A tryptophan in a loop is the landmark of this site on cerato-platanin, a protein from the fungus Ceratocystis fimbriata f. sp. platani.

Target sequence: VSISYDPIYAADLSMGSVACSNGDHGLMAQYPTLGEVPGFPNVGGIPDIAGWDSPSCGTCWKVTIPNGNSIFIRGVDSGRGGFNVNPTAFTKLVGSTEAGRVDNVNYVQVDLSNCINGAN

Starting minibinder, 90 residues: QVNRISVMVPVAALEANPGETQPVPAYFQDPDDPERFRPARDPRARLTGDTVRISARDADGVPRYVEIPLAELEAADAEGRPLELEAVPQ

In silico complex, binder last:
Amino acid sequence: VSISYDPIYAADLSMGSVACSNGDHGLMAQYPTLGEVPGFPNVGGIPDIAGWDSPSCGTCWKVTIPNGNSIFIRGVDSGRGGFNVNPTAFTKLVGSTEAGRVDNVNYVQVDLSNCINGAN
Amino acid sequence: QVNRISVMVPVAALEANPGETQPVPAYFQDPDDPERFRPARDPRARLTGDTVRISARDADGVPRYVEIPLAELEAADAEGRPLELEAVPQ
Repeated sequence: VSISYDPIYAADLSMGSVACSNGDHGLMAQYPTLGEVPGFPNVGGIPDIAGWDSPSCGTCWKVTIPNGNSIFIRGVDSGRGGFNVNPTAFTKLVGSTEAGRVDNVNYVQVDLSNCINGAN
Repeated sequence: QVNRISVMVPVAALEANPGETQPVPAYFQDPDDPERFRPARDPRARLTGDTVRISARDADGVPRYVEIPLAELEAADAEGRPLELEAVPQ
């Protein structure tokens, strides 16, 4: 898959605007904005969230690019077949935003503590 | 110009609150990269009668909307899939 970034995944974005909004697996009741999500700014759309109220909402993923660098991303939105993350997280992983997108990304679900307790 | 929007519709929430505007997930196709869908700004939906109005601002802040019968959203919602529509400037 690939990883890209979007500035819209900012602290003030309403959780109601993303796939993990309301519903049984939604995050909005706990975290009204992205900035309140434990793990912010390392959040975004992930491949395993295909649509609204996905069971994968709030899960943590280790994302590794071809040069071996990795980051932990907490899923809050559909990535529409890839990762689409906060620009700060993208820059930490890639080194800049100049590329716009990095292809051939590996990913695996990991324990949530990796996204929350500062492994990034 | 018309932008393609992908919406994920919580039909039960719309039916529970008819006439009320509420947030919904929505994504605009990037005109420079057709495989990319970017989150819409301030995406909202409202059910009036049997018609749903979906509105949002695109990445450039341009307000857009589409109106569609509730029945079309119900089919996509039952399958757990997003529905792709053509949104027009307001």

Every structure and outcome here is computed, and none is measured. Each mutant alters the binder and is compared with the current lead, which at first is the starting design.

## Mutant 1: position 27

Problem: Binder Tyr27, in strand 2, hydrogen-bonds to target Asp77 and the Ala19 backbone. Is the interaction likely to be reinforced by p.Tyr27Lys?

Solution: No, it is predicted to be undermined, and the change is dropped. Lysine forms a salt bridge with target Asp77 and a hydrogen bond to the Ser78 backbone. However, the bond to target Ala19 goes, and binder Met8 loses target Gly51 and Trp52, which may outweigh the gains.

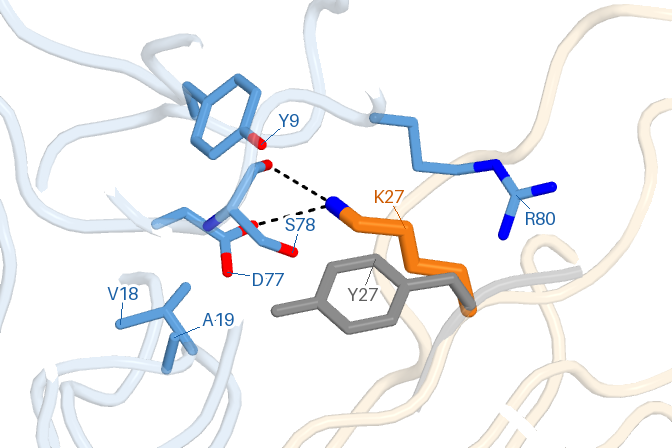
The p.Tyr27Lys change, with the old side chain gray, the new one orange, and target residues including Ala19, Asp77 and Ser78 blue. Here and below, any dashes link polar atoms that lie close in one sampled model; the text counts only contacts that most of the models share.

## Mutant 2: positions 8, 27 and 41

Problem: Binder Met8 rests against target Ala19, Gly51 and Trp52, binder Tyr27 bonds to target Asp77, and binder Arg41 touches target Ile8. Is binding expected to improve with p.Met8Gly, p.Tyr27Pro and p.Arg41Tyr?

Solution: No, predicted binding is far worse, and no reliable pose emerges. Glycine removes a side chain and proline may distort strand 2, but their effects cannot be separated.

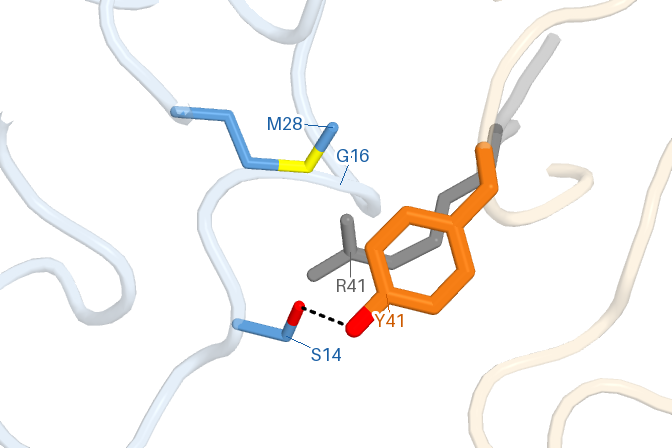
The p.Arg41Tyr change with target Ser14, Gly16 and Met28, the old binder overlaid on the new pose.

## Mutant 3: positions 7, 27 and 77

Problem: Binder Val7, in strand 1, has no steady contact, and binder Tyr27 bonds to target Ala19 and Asp77. The binder's own Asp77, in helix 2, grazes target Trp52. Characterise the effect of p.Val7Asn, p.Tyr27Met and p.Asp77Gln.

Solution: Unfavourable: modelled binding suffers. Binder Asn7 bonds to the target backbone at Ala50 and Trp52, while binder Met27 only leans on target Ser78. Lost hydrogen bonds at position 27 may contribute, but no single cause is established here.

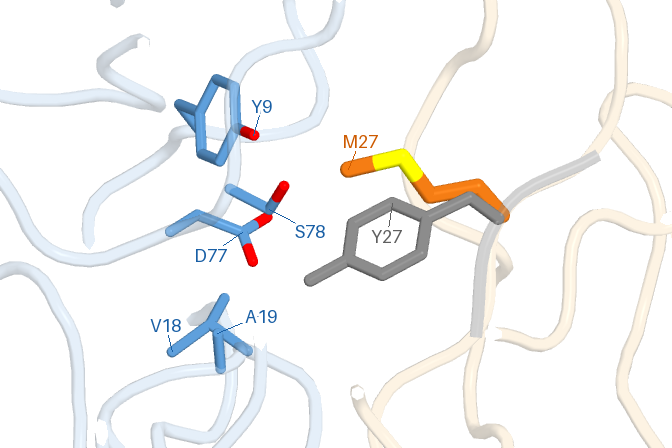
The p.Tyr27Met change with target Tyr9, Ala19, Asp77 and Ser78.

## Mutant 4: positions 7 and 27

Problem: Again binder Val7 lacks a partner, and binder Tyr27 holds target Ala19 and Asp77. Are p.Val7Asn and p.Tyr27Met alone likely to reinforce the interaction?

Solution: No, it is predicted to stay much as it is, and the current lead stands. The pose shifts, with binder Asn7 bonding backbone to backbone with target Trp52, perhaps offsetting the tyrosine's lost bonds. This points to p.Asp77Gln as the burden in mutant 3, though its faint contact does not explain why.

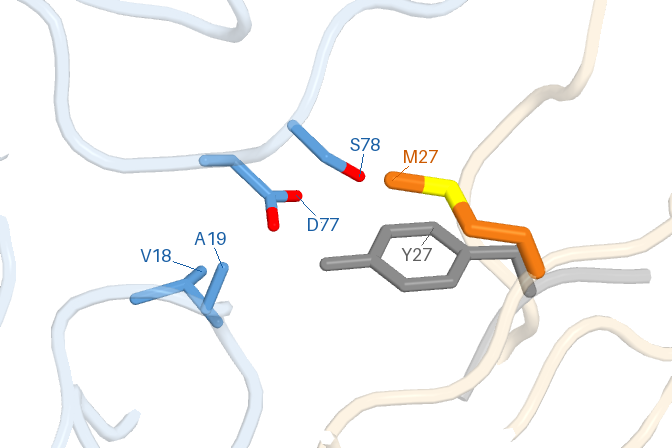
The p.Tyr27Met change with target Val18, Ala19, Asp77 and Ser78.

## Mutant 5: position 82

Problem: Binder Pro82, in a loop, only brushes target Ala50 and Arg80. Does the modelled binder bind better with p.Pro82Asp?

Solution: No, the prediction is about the same, and proline stays. Aspartate just grazes target Ala50, and gains and losses elsewhere seem to cancel. The position is probably peripheral.

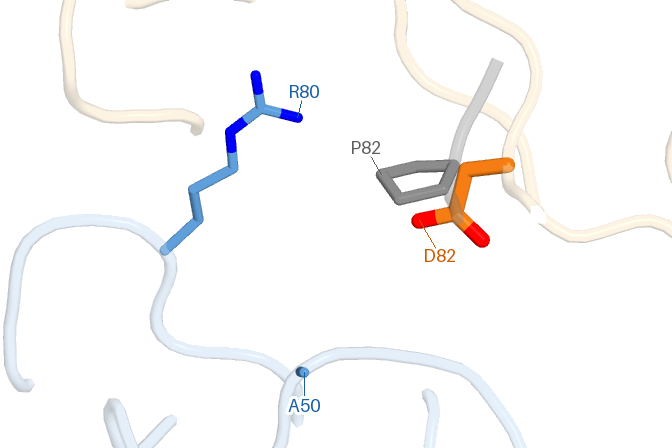
The p.Pro82Asp change with target Ala50 and Arg80.

## Mutant 6: positions 33, 37 and 38

Problem: Binder loop residue Asp33 pairs with target Arg101. In the binder's strand 3, Phe37 lies against target Arg80, and Arg38 pairs with target Asp6. Characterise the effect of p.Asp33Glu, p.Phe37Leu and p.Arg38Lys.

Solution: Neutral: computed binding is essentially unaltered, and none is kept. Glutamate retains the salt bridge and leucine the packing, while lysine loses target Asp6. Similar chemistry appears to suffice at the first two positions, and the third salt bridge may be dispensable.

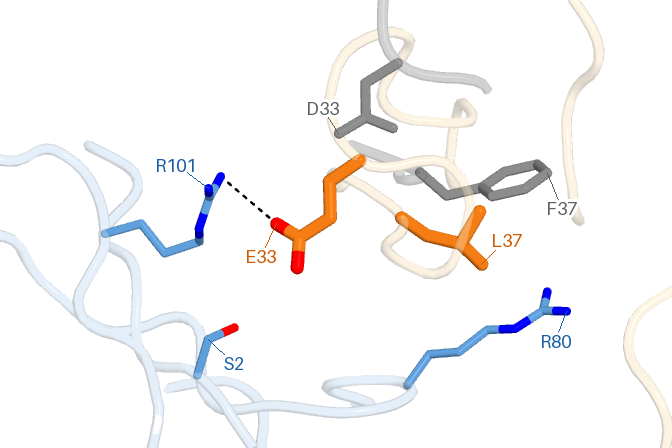
The p.Asp33Glu and p.Phe37Leu changes with target Ser2, Arg80 and Arg101, the old binder overlaid on the new pose.

## Mutant 7: positions 8, 27 and 64

Problem: Binder Met8, in a loop, touches target Ala19, Gly51 and Trp52, and binder Tyr27 bonds to target Ala19 and Asp77. Binder Arg64, in strand 6, has no steady partner. Are p.Met8Glu, p.Tyr27Lys and p.Arg64Tyr likely to reinforce the interaction?

Solution: Yes, it is predicted to be reinforced, and this becomes the current lead. Binder Glu8 touches target Gly51 and hydrogen-bonds to the Trp52 backbone. Binder Lys27 again engages target Asp77 and Ser78. Since lysine alone does worse, its companions matter. Glutamate is the likelier helper, as binder Tyr64 makes no steady contact, but neither is tested separately.

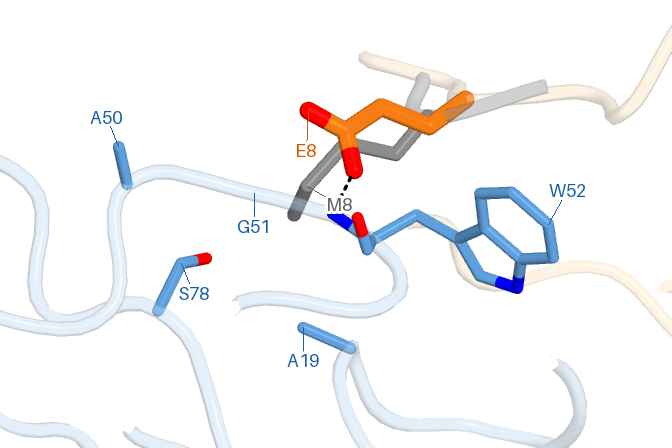
The p.Met8Glu change with target Ala19, Gly51, Trp52 and Ser78.

## Mutant 8: position 15

Problem: Binder Glu15, in helix 1, has no lasting target contact. Is binding expected to be better with p.Glu15Arg?

Solution: No, it is computed to be about the same, so glutamate remains. Arginine finds no partner either, which probably explains why reversing the charge matters little.

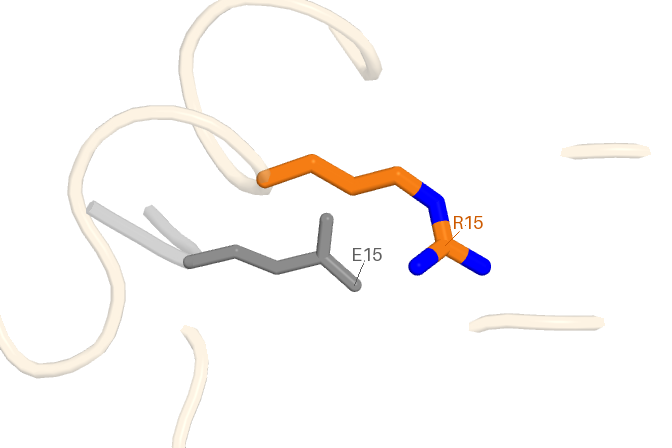
The p.Glu15Arg change, with no target residue near enough to draw.

## Mutant 9: positions 6, 25 and 43

Problem: Binder Ser6, in strand 1, hydrogen-bonds to target Arg80. In the binder's loops, Pro25 nestles against target Val18, Ala19 and Trp52, and Pro43 meets target Ser17. Characterise the effect of p.Ser6Tyr, p.Pro25Phe and p.Pro43Tyr.

Solution: Strongly unfavourable: predicted binding suffers greatly, and the binder cannot be placed with confidence. Three aromatic rings may crowd a close fit, and removing two prolines may loosen the loops. No one change can be blamed.

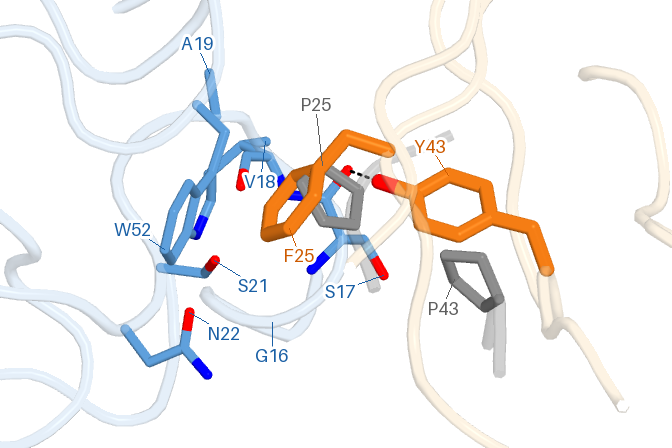
The p.Pro25Phe and p.Pro43Tyr changes with target Ser17, Val18, Ala19 and Trp52.

## Mutant 10: positions 9, 21 and 55

Problem: Binder Val9 and Thr21, in loops, and Ser55, in strand 5, all lack steady target contacts. Are p.Val9Ala, p.Thr21Glu and p.Ser55Arg likely to reinforce the interaction?

Solution: Yes, reinforcement is predicted, and all three join the current lead. None gains a contact itself. Binder Lys27 now bonds to the side chain of target Ser78 instead of its backbone. Binder Glu8 loses its bond to target Trp52 and nears the like-charged target Asp77. These contacts do not explain the gain.

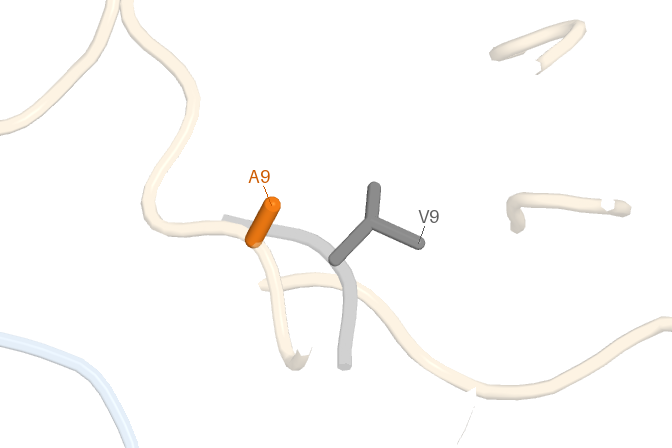
The p.Val9Ala change, with no target residue close enough to show.

## Mutant 11: position 27

Problem: Binder Lys27 makes a salt bridge with target Asp77 and a hydrogen bond to target Ser78. Does the modelled binder bind better with p.Lys27Met?

Solution: No, the prediction is far worse, and lysine stays. Methionine rests on target Arg80 and makes neither bond, and binder Glu8 also loses a hydrogen bond to target Ser78. Methionine has similar reach but no charge, so the charge probably matters in this design. Its tolerance in mutant 4 comes with different neighbours and a shifted pose.

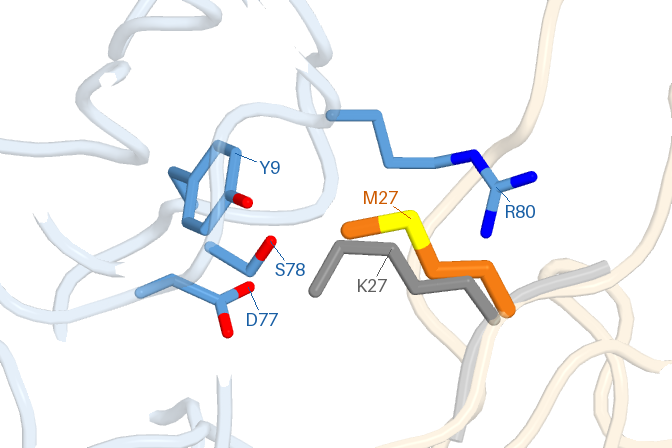
The p.Lys27Met change with target Tyr9, Asp77, Ser78 and Arg80.

## Mutant 12: positions 3 and 26

Problem: Binder Asn3, in strand 1, has no steady partner, and binder Ala26, in strand 2, skims target Ser17. Characterise the effect of p.Asn3Gln and p.Ala26Val.

Solution: Favourable: computed binding improves, and both are carried forward. Neither new residue holds a target contact, so the interface offers no explanation. Valine suits strands and might steady the segment between binder Pro25 and Lys27, but it is not tested alone.

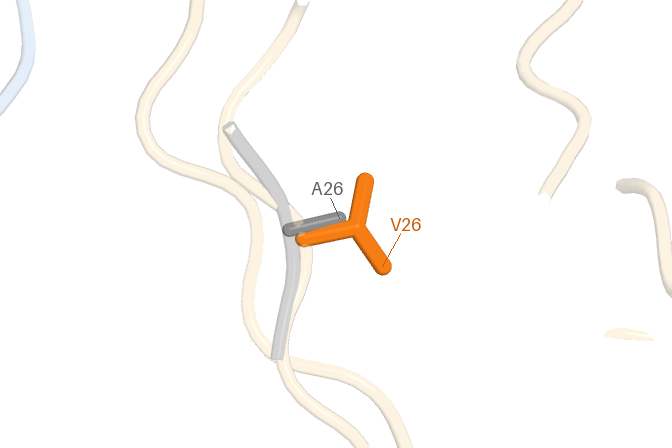
The p.Ala26Val change, with no target residue in drawing range.

## Mutant 13: position 38

Problem: Binder Arg38, in strand 3, forms a salt bridge with target Asp6. Is p.Arg38Asn likely to reinforce the interaction?

Solution: Yes, a slight reinforcement is predicted, and this becomes the current lead. Asparagine lies against target Asp6 and hydrogen-bonds to both it and target Asn84. Nearby, binder Asp33 regains its salt bridge with target Arg101. A short amide may fit better than a long cation, while the approach of binder Asp30 to target Asp6 may limit the benefit.

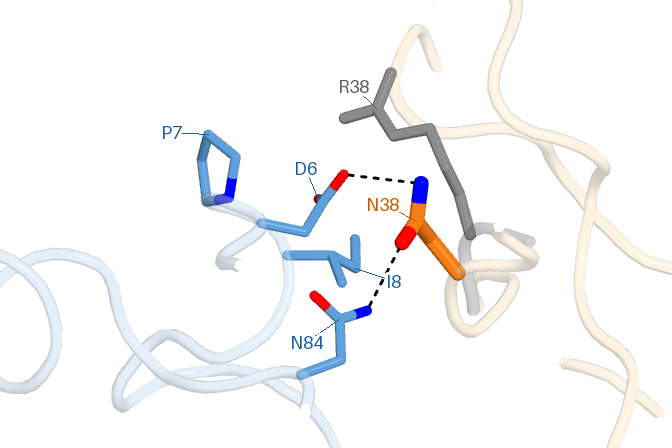
The p.Arg38Asn change with target Asp6, Pro7, Ile8 and Asn84.

## Mutant 14: position 39

Problem: Binder Pro39, in strand 3, sits among target Ile8, Tyr9, Leu13 and Val18. Is binding expected to be better with p.Pro39Phe?

Solution: No, it is computed to be far worse, with no dependable pose. This hydrophobic patch probably has room for proline's compact ring but not for a projecting phenyl group.

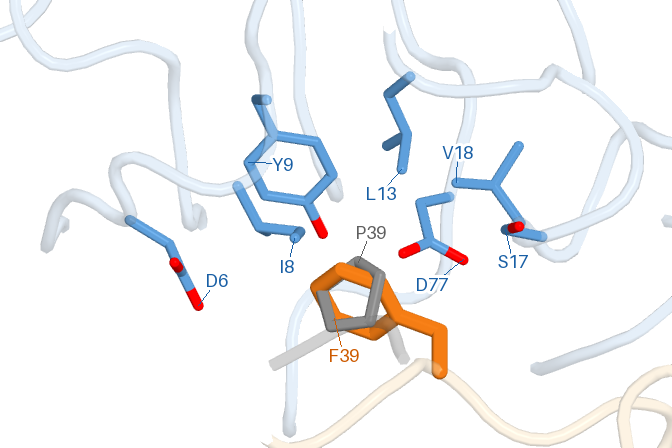
The p.Pro39Phe change with target Ile8, Tyr9, Leu13 and Val18.

## Mutant 15: position 23

Problem: Binder Pro23, in a loop, rests on target Gly16 and Met28. Characterise the effect of p.Pro23Asp.

Solution: Strongly unfavourable: modelled binding falls sharply, and the pose becomes uncertain. Aspartate probably brings a charge to a nonpolar contact while making the loop more flexible.

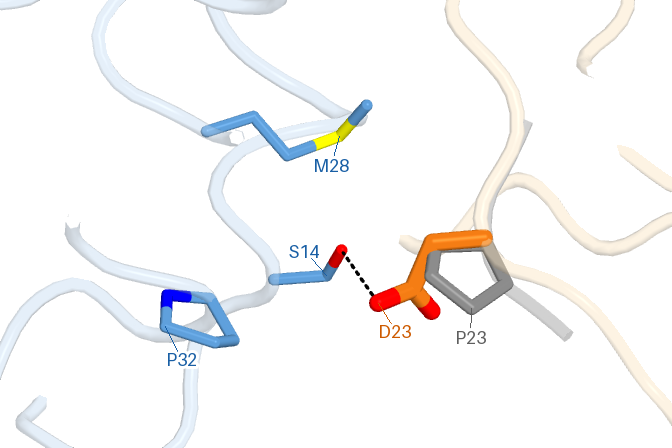
The p.Pro23Asp change with target Ser14, Met28 and Pro32, the old binder overlaid on the new pose.

## Mutant 16: positions 8, 13 and 47

Problem: Binder Glu8 touches target Gly51 and bonds to target Ser78. Binder Ala13, in helix 1, meets target Trp52, while binder Leu47, in strand 4, has no steady contact. Are p.Glu8Ala, p.Ala13Leu and p.Leu47Tyr likely to reinforce the interaction?

Solution: No, it is predicted to be severely undermined, and the current lead stands. No trustworthy pose is found. Losing glutamate's hydrogen bond or crowding target Trp52 could be responsible, but the changes are not separated.

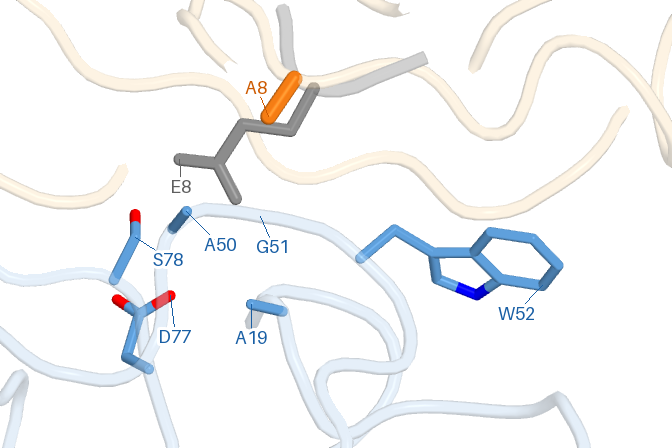
The p.Glu8Ala change with target Gly51, Trp52, Asp77 and Ser78.

## What the target wants

The best design is mutant 13, predicted to bind far better than the start, with a confidently modelled interface. It carries p.Asn3Gln, p.Met8Glu, p.Val9Ala, p.Thr21Glu, p.Ala26Val, p.Tyr27Lys, p.Arg38Asn, p.Ser55Arg and p.Arg64Tyr.

Final sequence: QVQRISVEAPVAALEANPGEEQPVPVKFQDPDDPERFNPARDPRARLTGDTVRIRARDADGVPYYVEIPLAELEAADAEGRPLELEAVPQ

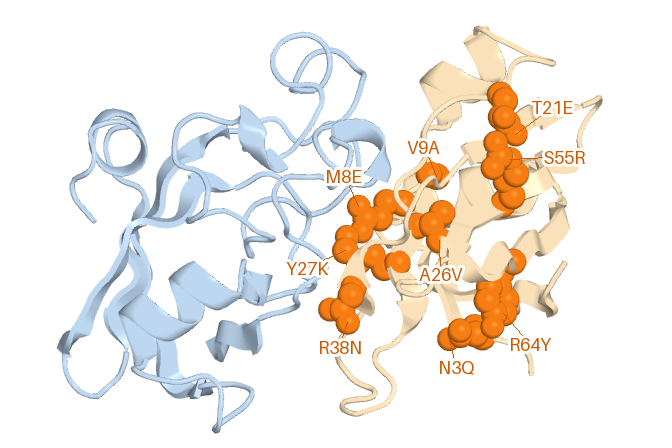
The final complex, with the target pale blue, the binder pale orange, and side chains that differ from the start as orange spheres.

The predictions favour lysine at binder position 27, facing target Asp77 and Ser78, in a design that also has glutamate at position 8, beside target Gly51 and Ser78. At binder position 38 they slightly prefer asparagine, which links target Asp6 and Asn84.

They also favour keeping the binder's nonpolar contacts compact: Pro23 on target Gly16 and Met28, Pro25 on target Val18, Ala19 and Trp52, and Pro39 in the patch around target Tyr9. Binder Pro10 and Ala13 add to the cover on target Trp52. Binder Asp33 and Glu35 pair with target Arg101, and binder Phe37 and Glu84 engage target Arg80, though none of these supporting contacts is tested alone.

The modelled results argue against bulk at binder position 39, an acid at 23, and removing the charge at 27 once Glu8 is present. Less directly, they warn against large side chains at 6, 13, 25 and 43. Changes away from the contacts can also help, so each is best judged in the design that will carry it.